Design review of a minibinder against a PUB domain-containing protein

The surface that the binder covered on this PUB domain-containing protein from Euteleostomi ran along the target's C-terminal helix and into its tail. It also took in parts of a second helix and nearby loops, and it mixed hydrophobic, polar and charged side chains.

Target sequence: MASLPLPLAVKYSQISAEAMVRENCAGANHTEKLSTALNILEKYGCNLVSPSRPRYWRTVKHNNPVFRATVDSIQGGRAVLYLYGYANQQADGLSFPDDVLEPDTQKVAAVTLEVMCLRLELDLLIKVLRLPQ

The starting binder was a helical design of 71 residues: MSRRLRRRVRRVLREFIREMERMFYELENLEWFRNFDPEVREELLERFLASLADLLRAFARIVRRLRRRRR

Predicted complex (target, then binder):
Amino acid sequence: MASLPLPLAVKYSQISAEAMVRENCAGANHTEKLSTALNILEKYGCNLVSPSRPRYWRTVKHNNPVFRATVDSIQGGRAVLYLYGYANQQADGLSFPDDVLEPDTQKVAAVTLEVMCLRLELDLLIKVLRLPQ
Amino acid sequence: MSRRLRRRVRRVLREFIREMERMFYELENLEWFRNFDPEVREELLERFLASLADLLRAFARIVRRLRRRRR
Repeated sequence: MASLPLPLAVKYSQISAEAMVRENCAGANHTEKLSTALNILEKYGCNLVSPSRPRYWRTVKHNNPVFRATVDSIQGGRAVLYLYGYANQQADGLSFPDDVLEPDTQKVAAVTLEVMCLRLELDLLIKVLRLPQ
Repeated sequence: MSRRLRRRVRRVLREFIREMERMFYELENLEWFRNFDPEVREELLERFLASLADLLRAFARIVRRLRRRRR
């Protein structure tokens, strides 16, 4: 009989969730900032796997106001984009390598679900931190 | 546990459950999620549900700790 993986042991196998929390969550305001950035990363992931994928899906521009204010304002945001496939750093942004014709939709979906789960965990943490002692 | 603390803990739990329900509704209505091969979709959902179960267990530990610390 083959050994089955333990589903409960594979909570964050794609993203470095512990590092993201450690590096970004000095307090409730920083935790909310990370949660907002994760919400935007969910949208990047959903867009890549969508049949109606945006026209300029291959590149995230550094000067994009939403990117600058959210994803790029936290530690580890670009690492999630790397996992989606934005492996080339250019002067004006992050892009898919030219020889990649399409995103790996199964991989992107898995990363996106982990991002969603981490956001839920952070939203719970924020609410718990506001409980009286 | 004080009445005020119990009320706040219940509020946090209620809001978390609502966020979980919203996320499930969003997943069920995402075109890309519905278009996956059923076996892949089931595996992804199982992993997601396992993560939520871990979060609920973590919340329960926090509540028990708050009960003990009121002494």

All structures and binding effects described here were computed, and none was measured in an experiment. Each step mutated the best design so far, called the parent. Mutations always refer to the binder, and target residues are identified as such.

The first step was L55I, in the binder's third helix. The starting design could not be placed reliably on the target, so the leucine's contacts were unknown. It would seem from the prediction that L55I left affinity higher, and it was kept. The binder now had a defined position, with I55 against target E121. A side chain branched closer to the backbone may have fitted better here, though there was no earlier pose to compare.

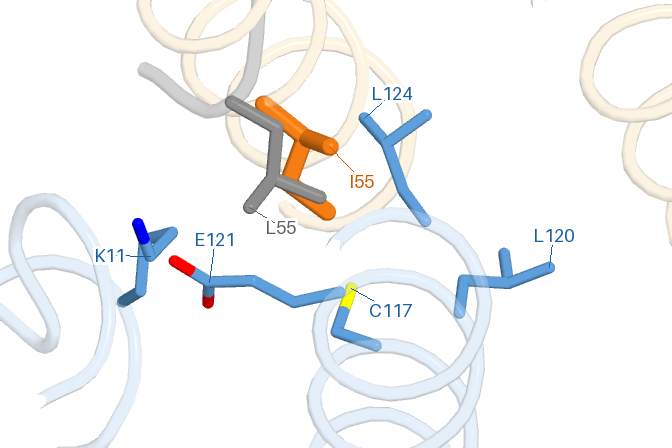
L55I, with the old side chain in gray, the new one in orange, and target residues including C117, E121 and L124 in blue. Here and below, any dashes link polar atoms that lie close in one sampled model; the text follows the consensus of the predictions, so the two can differ.

M20D/F48W altered two helices. In the first, M20 had only grazed target L120, while in the third, F48 had rested on target L113 and C117. With this pair, binding was expected to decrease sharply relative to the parent, which was retained. The variant had no reliable pose. A carboxylate beside a hydrophobic surface or an oversized indole ring could each have been responsible, and the step did not separate them.

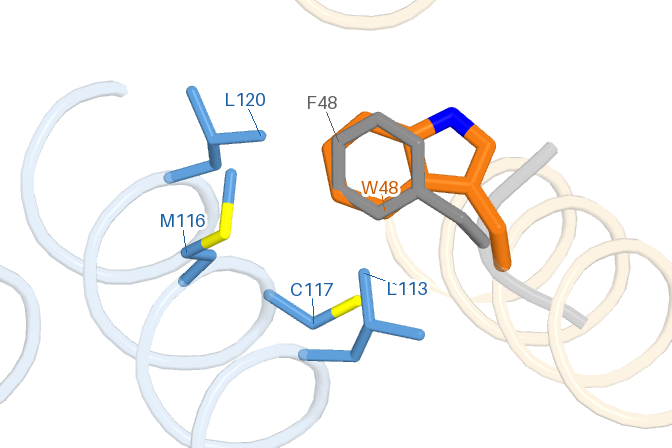
F48W beside target L113, M116, C117 and L120.

L27I changed a first-helix leucine that lay against target L113. The binder with L27I was predicted to outbind the parent and took its place. The isoleucine held on to target L113 and also reached M116, suggesting that its shape covered more of this hydrophobic patch without added bulk.

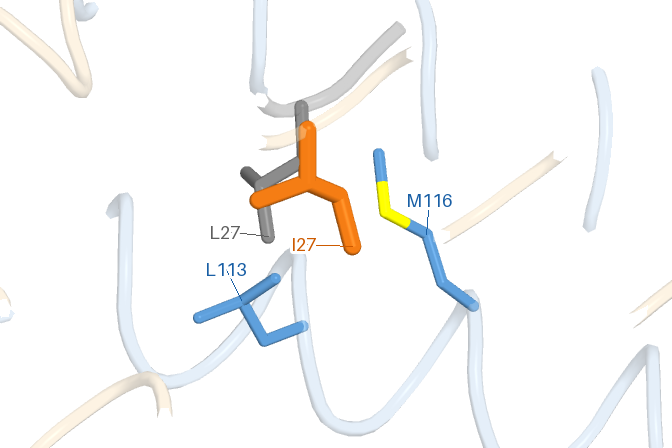
L27I with target L113 and M116.

Next came E26R/D54G. E26, in the first helix, had no lasting contact with the target, and D54, in the third, only brushed target K11. The computed binding call was a large gain, and both mutations were carried forward. R26 formed a salt bridge with target E42, while G54 stayed marginally in touch with target K11. Elsewhere, binder L5 met target L131, and binder R8 and E15 lost their packing against target P132 and K127, respectively. The new charge pair was a plausible contributor, but the glycine's share was not isolated.

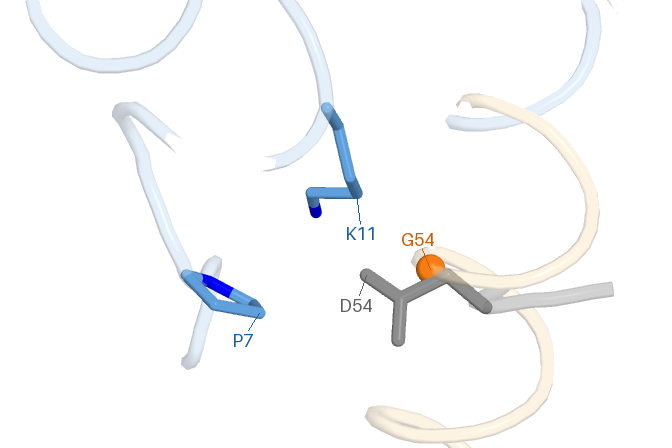
D54G near target P7 and K11.

R26D then replaced the arginine that paired with target E42. With R26D included, the binder was expected to underperform the parent, so the arginine stayed. The aspartate found no stable partner, although binder R8 gained a hydrogen bond to the backbone of target R130. The result fitted a preference for a long, positive side chain opposite the target's glutamate.

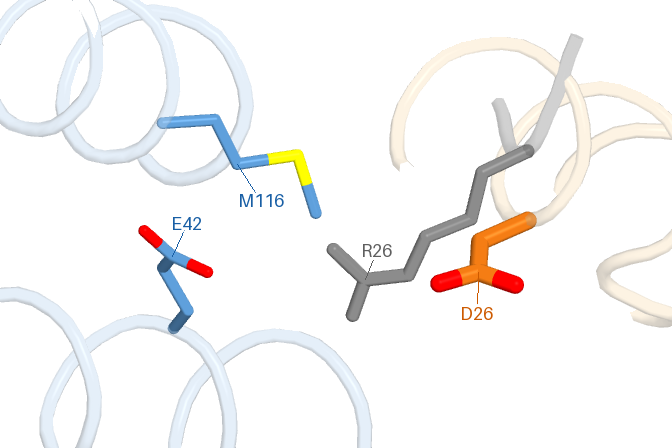
R26D with target E42 and M116.

W32M, in the second helix, replaced a tryptophan spread across target C46, V49, S50 and A109. Predicted affinity decreased with the parent as reference, and the mutation was dropped. Methionine kept target V49 and A109 and added T112, but let go of C46 and S50. Binder F33 picked up target L113, while binder L5 left target L131. Binder E19 lost both a salt bridge to target K127 and a like-charge approach to target D123. A flexible chain probably could not span the two target helices as well as the broad ring.

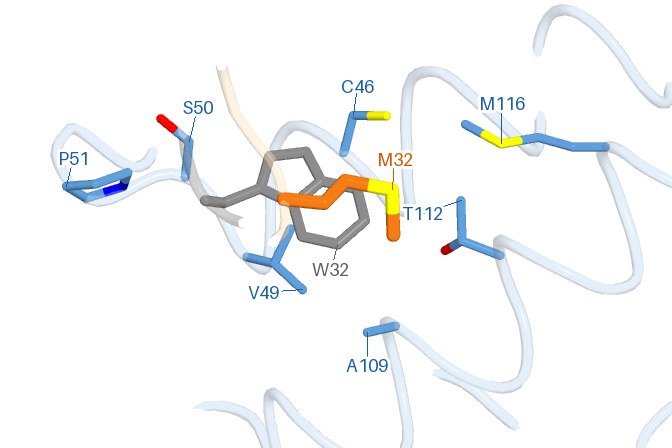
W32M among target C46, V49, S50, A109 and T112.

R47S shortened a third-helix arginine that was hydrogen-bonded to target S13. It appeared to leave modelled affinity lower and was not kept. The serine made no persistent contact, though binder R8 settled against target P132. Length and positive charge disappeared along with the hydrogen bond, and either may have mattered more than the bond itself.

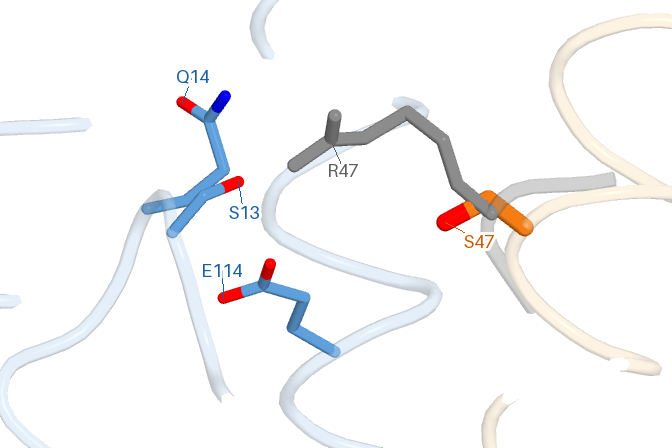
R47S near target S13, Q14 and E114.

A58D, farther along the third helix, replaced an alanine that just reached target P5. Binding was expected to increase relative to the parent, and the mutation was adopted. D58 made a salt bridge with target K11, although it also sat near the like charge of target E121. Binder R8 gained contact with target P132 as binder L5 lost target L131. Attraction to the lysine presumably outweighed repulsion from the glutamate.

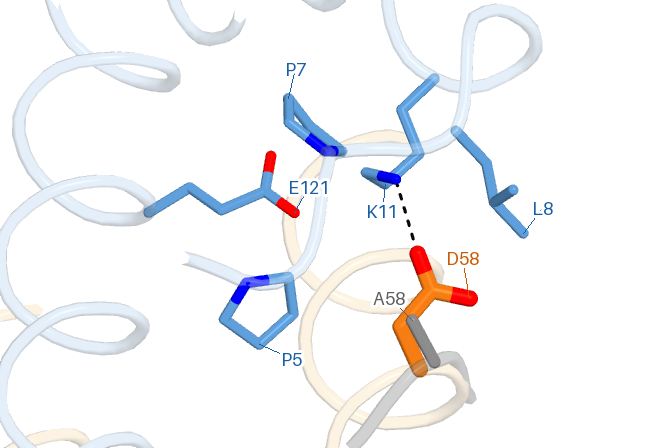
A58D with target P5, K11 and E121.

L30F enlarged a loop residue that had no regular partner on the target. The binder with L30F was predicted to roughly match the parent, which stayed in place. The ring did lie against target C46 and M116, so the added contact brought no evident benefit, for reasons the contacts did not reveal.

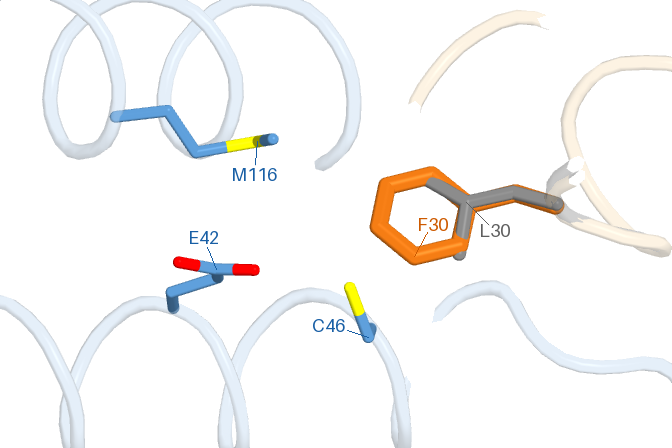
L30F beside target E42, C46 and M116.

L30F/F59L combined that same loop mutation with one in the third helix, where F59 had covered target L124 and V128. The predicted binding call was a loss, and the pair was set aside. F30 again met target C46 and M116, but L59 reached only target L124. Binder V9 and L66 lost target L131 and binder L52 lost target C117, while binder E19 gained target L120. Since L30F alone had been neutral, F59L was the likely cause, perhaps because the smaller side chain loosened the packing toward the target's tail.

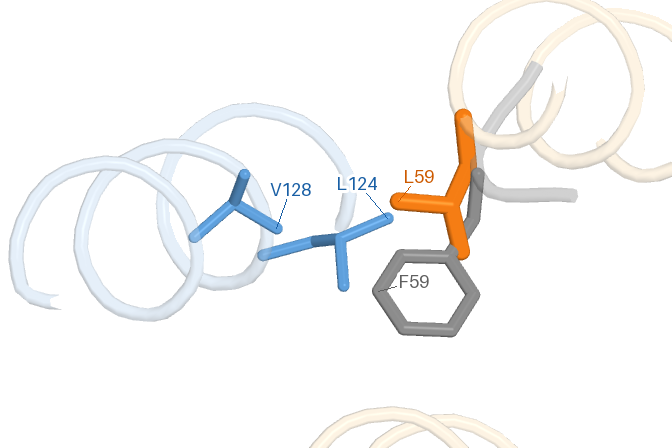
F59L with target L124 and V128.

R47K/I62L made two conservative changes in the third helix, where R47 bonded to target S13 and I62 leaned on target V128. With both included, the binder was expected to track the parent closely, and neither was retained. K47 had no steady contact, L62 still met target V128, and binder R70 gained packing and a backbone hydrogen bond at target Q133. Set beside R47S, this suggested that a long, positive residue at binder position 47 mattered more than the bond to target S13, although the other changes could have masked a cost.

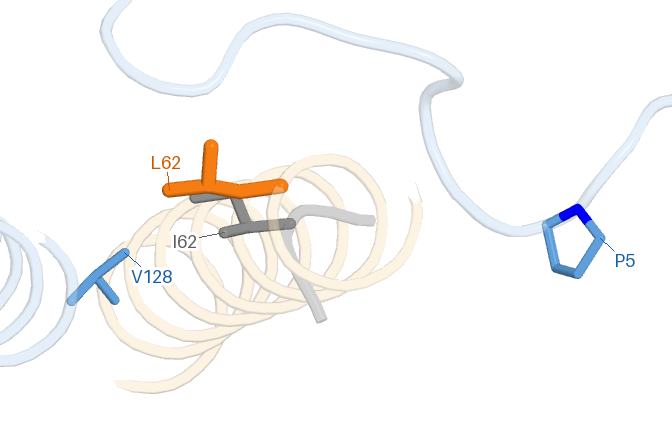
I62L near target P5 and V128.

R26L/F59Y changed the arginine bridging to target E42 and the phenylalanine over target L124 and V128. Computed affinity fell steeply against the parent, and the variant was discarded. L26 made no lasting contact, whereas Y59 kept both of the phenylalanine's partners. Binder L5 took over from binder L66 at target L131. Losing the salt bridge probably hurt, as R26D had suggested, but a hydroxyl on a hydrophobic patch may also have carried a cost.

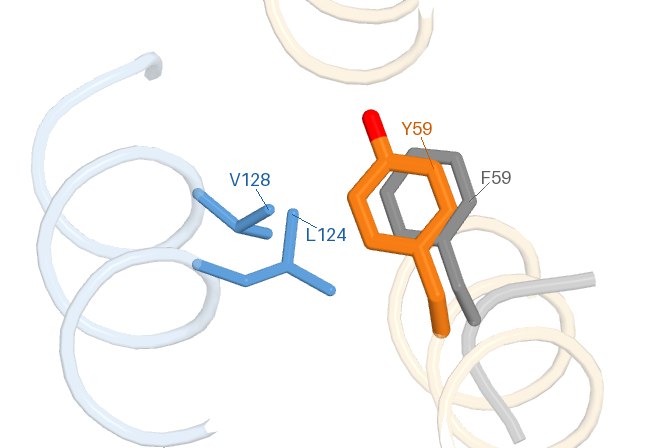
F59Y against target L124 and V128.

E43R reversed the charge of a third-helix residue with no consistent target contact. It seemed to leave predicted affinity about where it was, so the parent stood. R43 hydrogen-bonded to target Q106, while binder R47 lost its bond to target S13. One polar contact may have replaced another, or neither may have contributed much.

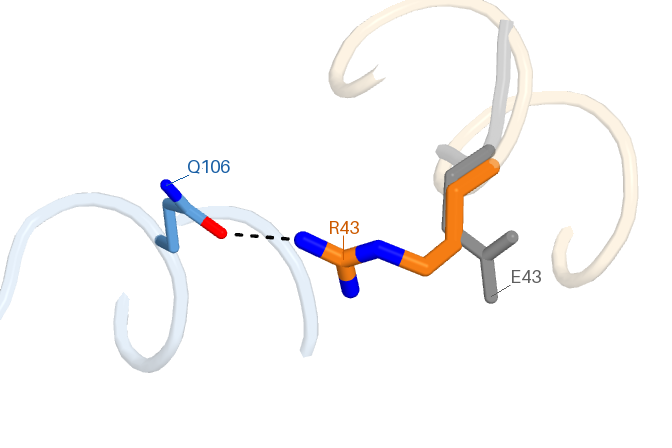
E43R with target Q106.

V40I/L52E altered two third-helix residues, V40 lying on target Q106 and L52 on target C117. Binding was expected to stay about level with the parent, and the pair was not taken up. I40 kept its contact with target Q106, while E52 only skimmed target C117 and L120. Tolerance of a charge suggested that binder position 52 was partly exposed, though compensation by V40I could not be excluded.

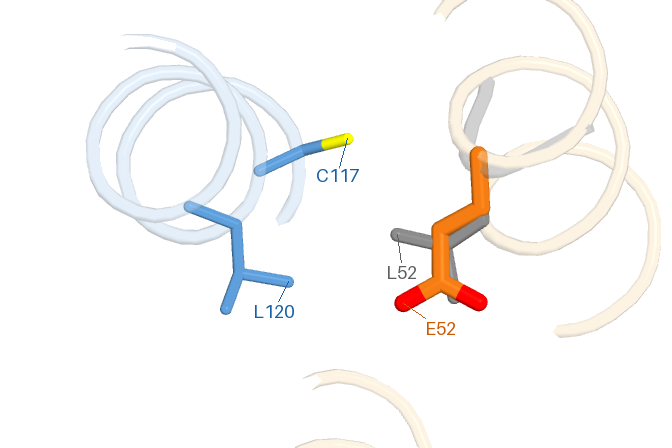
L52E beside target C117 and L120.

I62L was then made alone, replacing the isoleucine against target V128. In the prediction this binder roughly matched the parent and did not replace it. The leucine touched target P5 as well as V128, so either aliphatic shape apparently served. This also made it likelier that R47K had been close to neutral in the earlier pair.

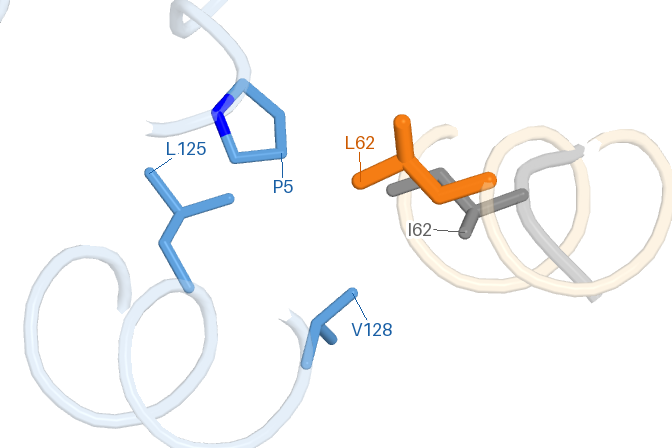
I62L with target P5, L125 and V128.

E15D shortened a first-helix glutamate that formed a salt bridge with target K127. Modelled affinity was roughly maintained, and the parent was kept. The aspartate scarcely reached the lysine, which implied that this bridge, perhaps because it was exposed to water, added little.

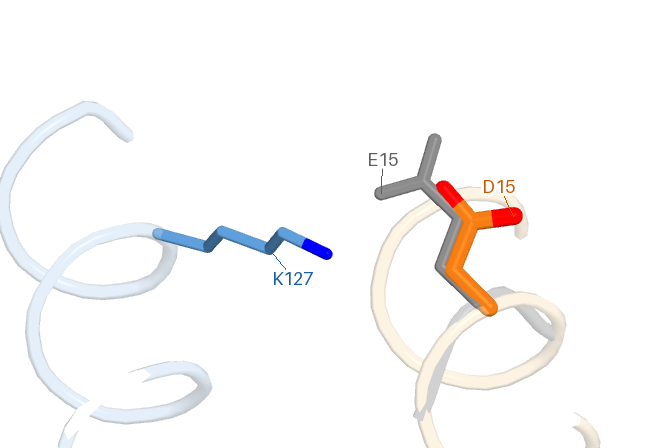
E15D near target K127.

The best design carried E26R/L27I/D54G/L55I/A58D. It had a confidently modelled interface and was predicted to bind far better than the start.

Final sequence: MSRRLRRRVRRVLREFIREMERMFYRIENLEWFRNFDPEVREELLERFLASLAGILRDFARIVRRLRRRRR

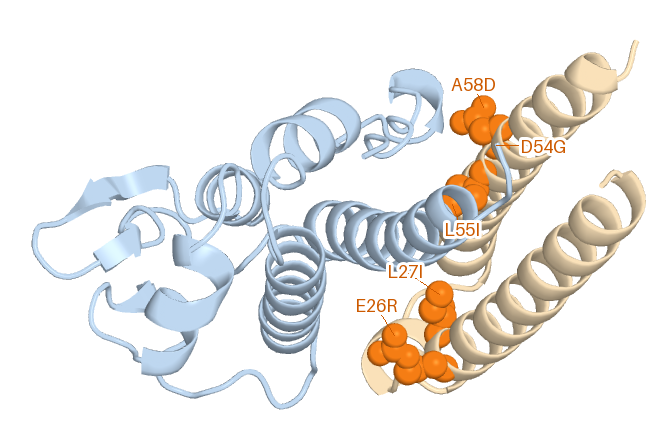
The final complex, with the target in pale blue, the binder in pale orange, and side chains that differ from the start as orange spheres.

Overall, the predictions favored a binder that laid hydrophobic side chains along the target's C-terminal helix. Isoleucine was preferred to leucine at binder position 27, against target L113 and M116, and at position 55, against target C117 and E121. Aromatic rings suited binder position 32, where tryptophan spanned target C46, V49 and A109, and position 59, where phenylalanine covered target L124 and V128. Binder F16, M23, F36, L44 and F48 extended this packing, though none was tested alone.

Around that core, the predictions favored arginine at binder position 26 facing target E42, aspartate at 58 facing target K11, and a long, positive side chain at 47. They were largely indifferent to the mutations tried at binder positions 15, 30, 40, 43, 52 and 62, even where a contact was added. They argued against aspartate at 26 and against the smaller side chains tried at 32, 47 and 59, and most strongly against the pairs M20D/F48W and R26L/F59Y.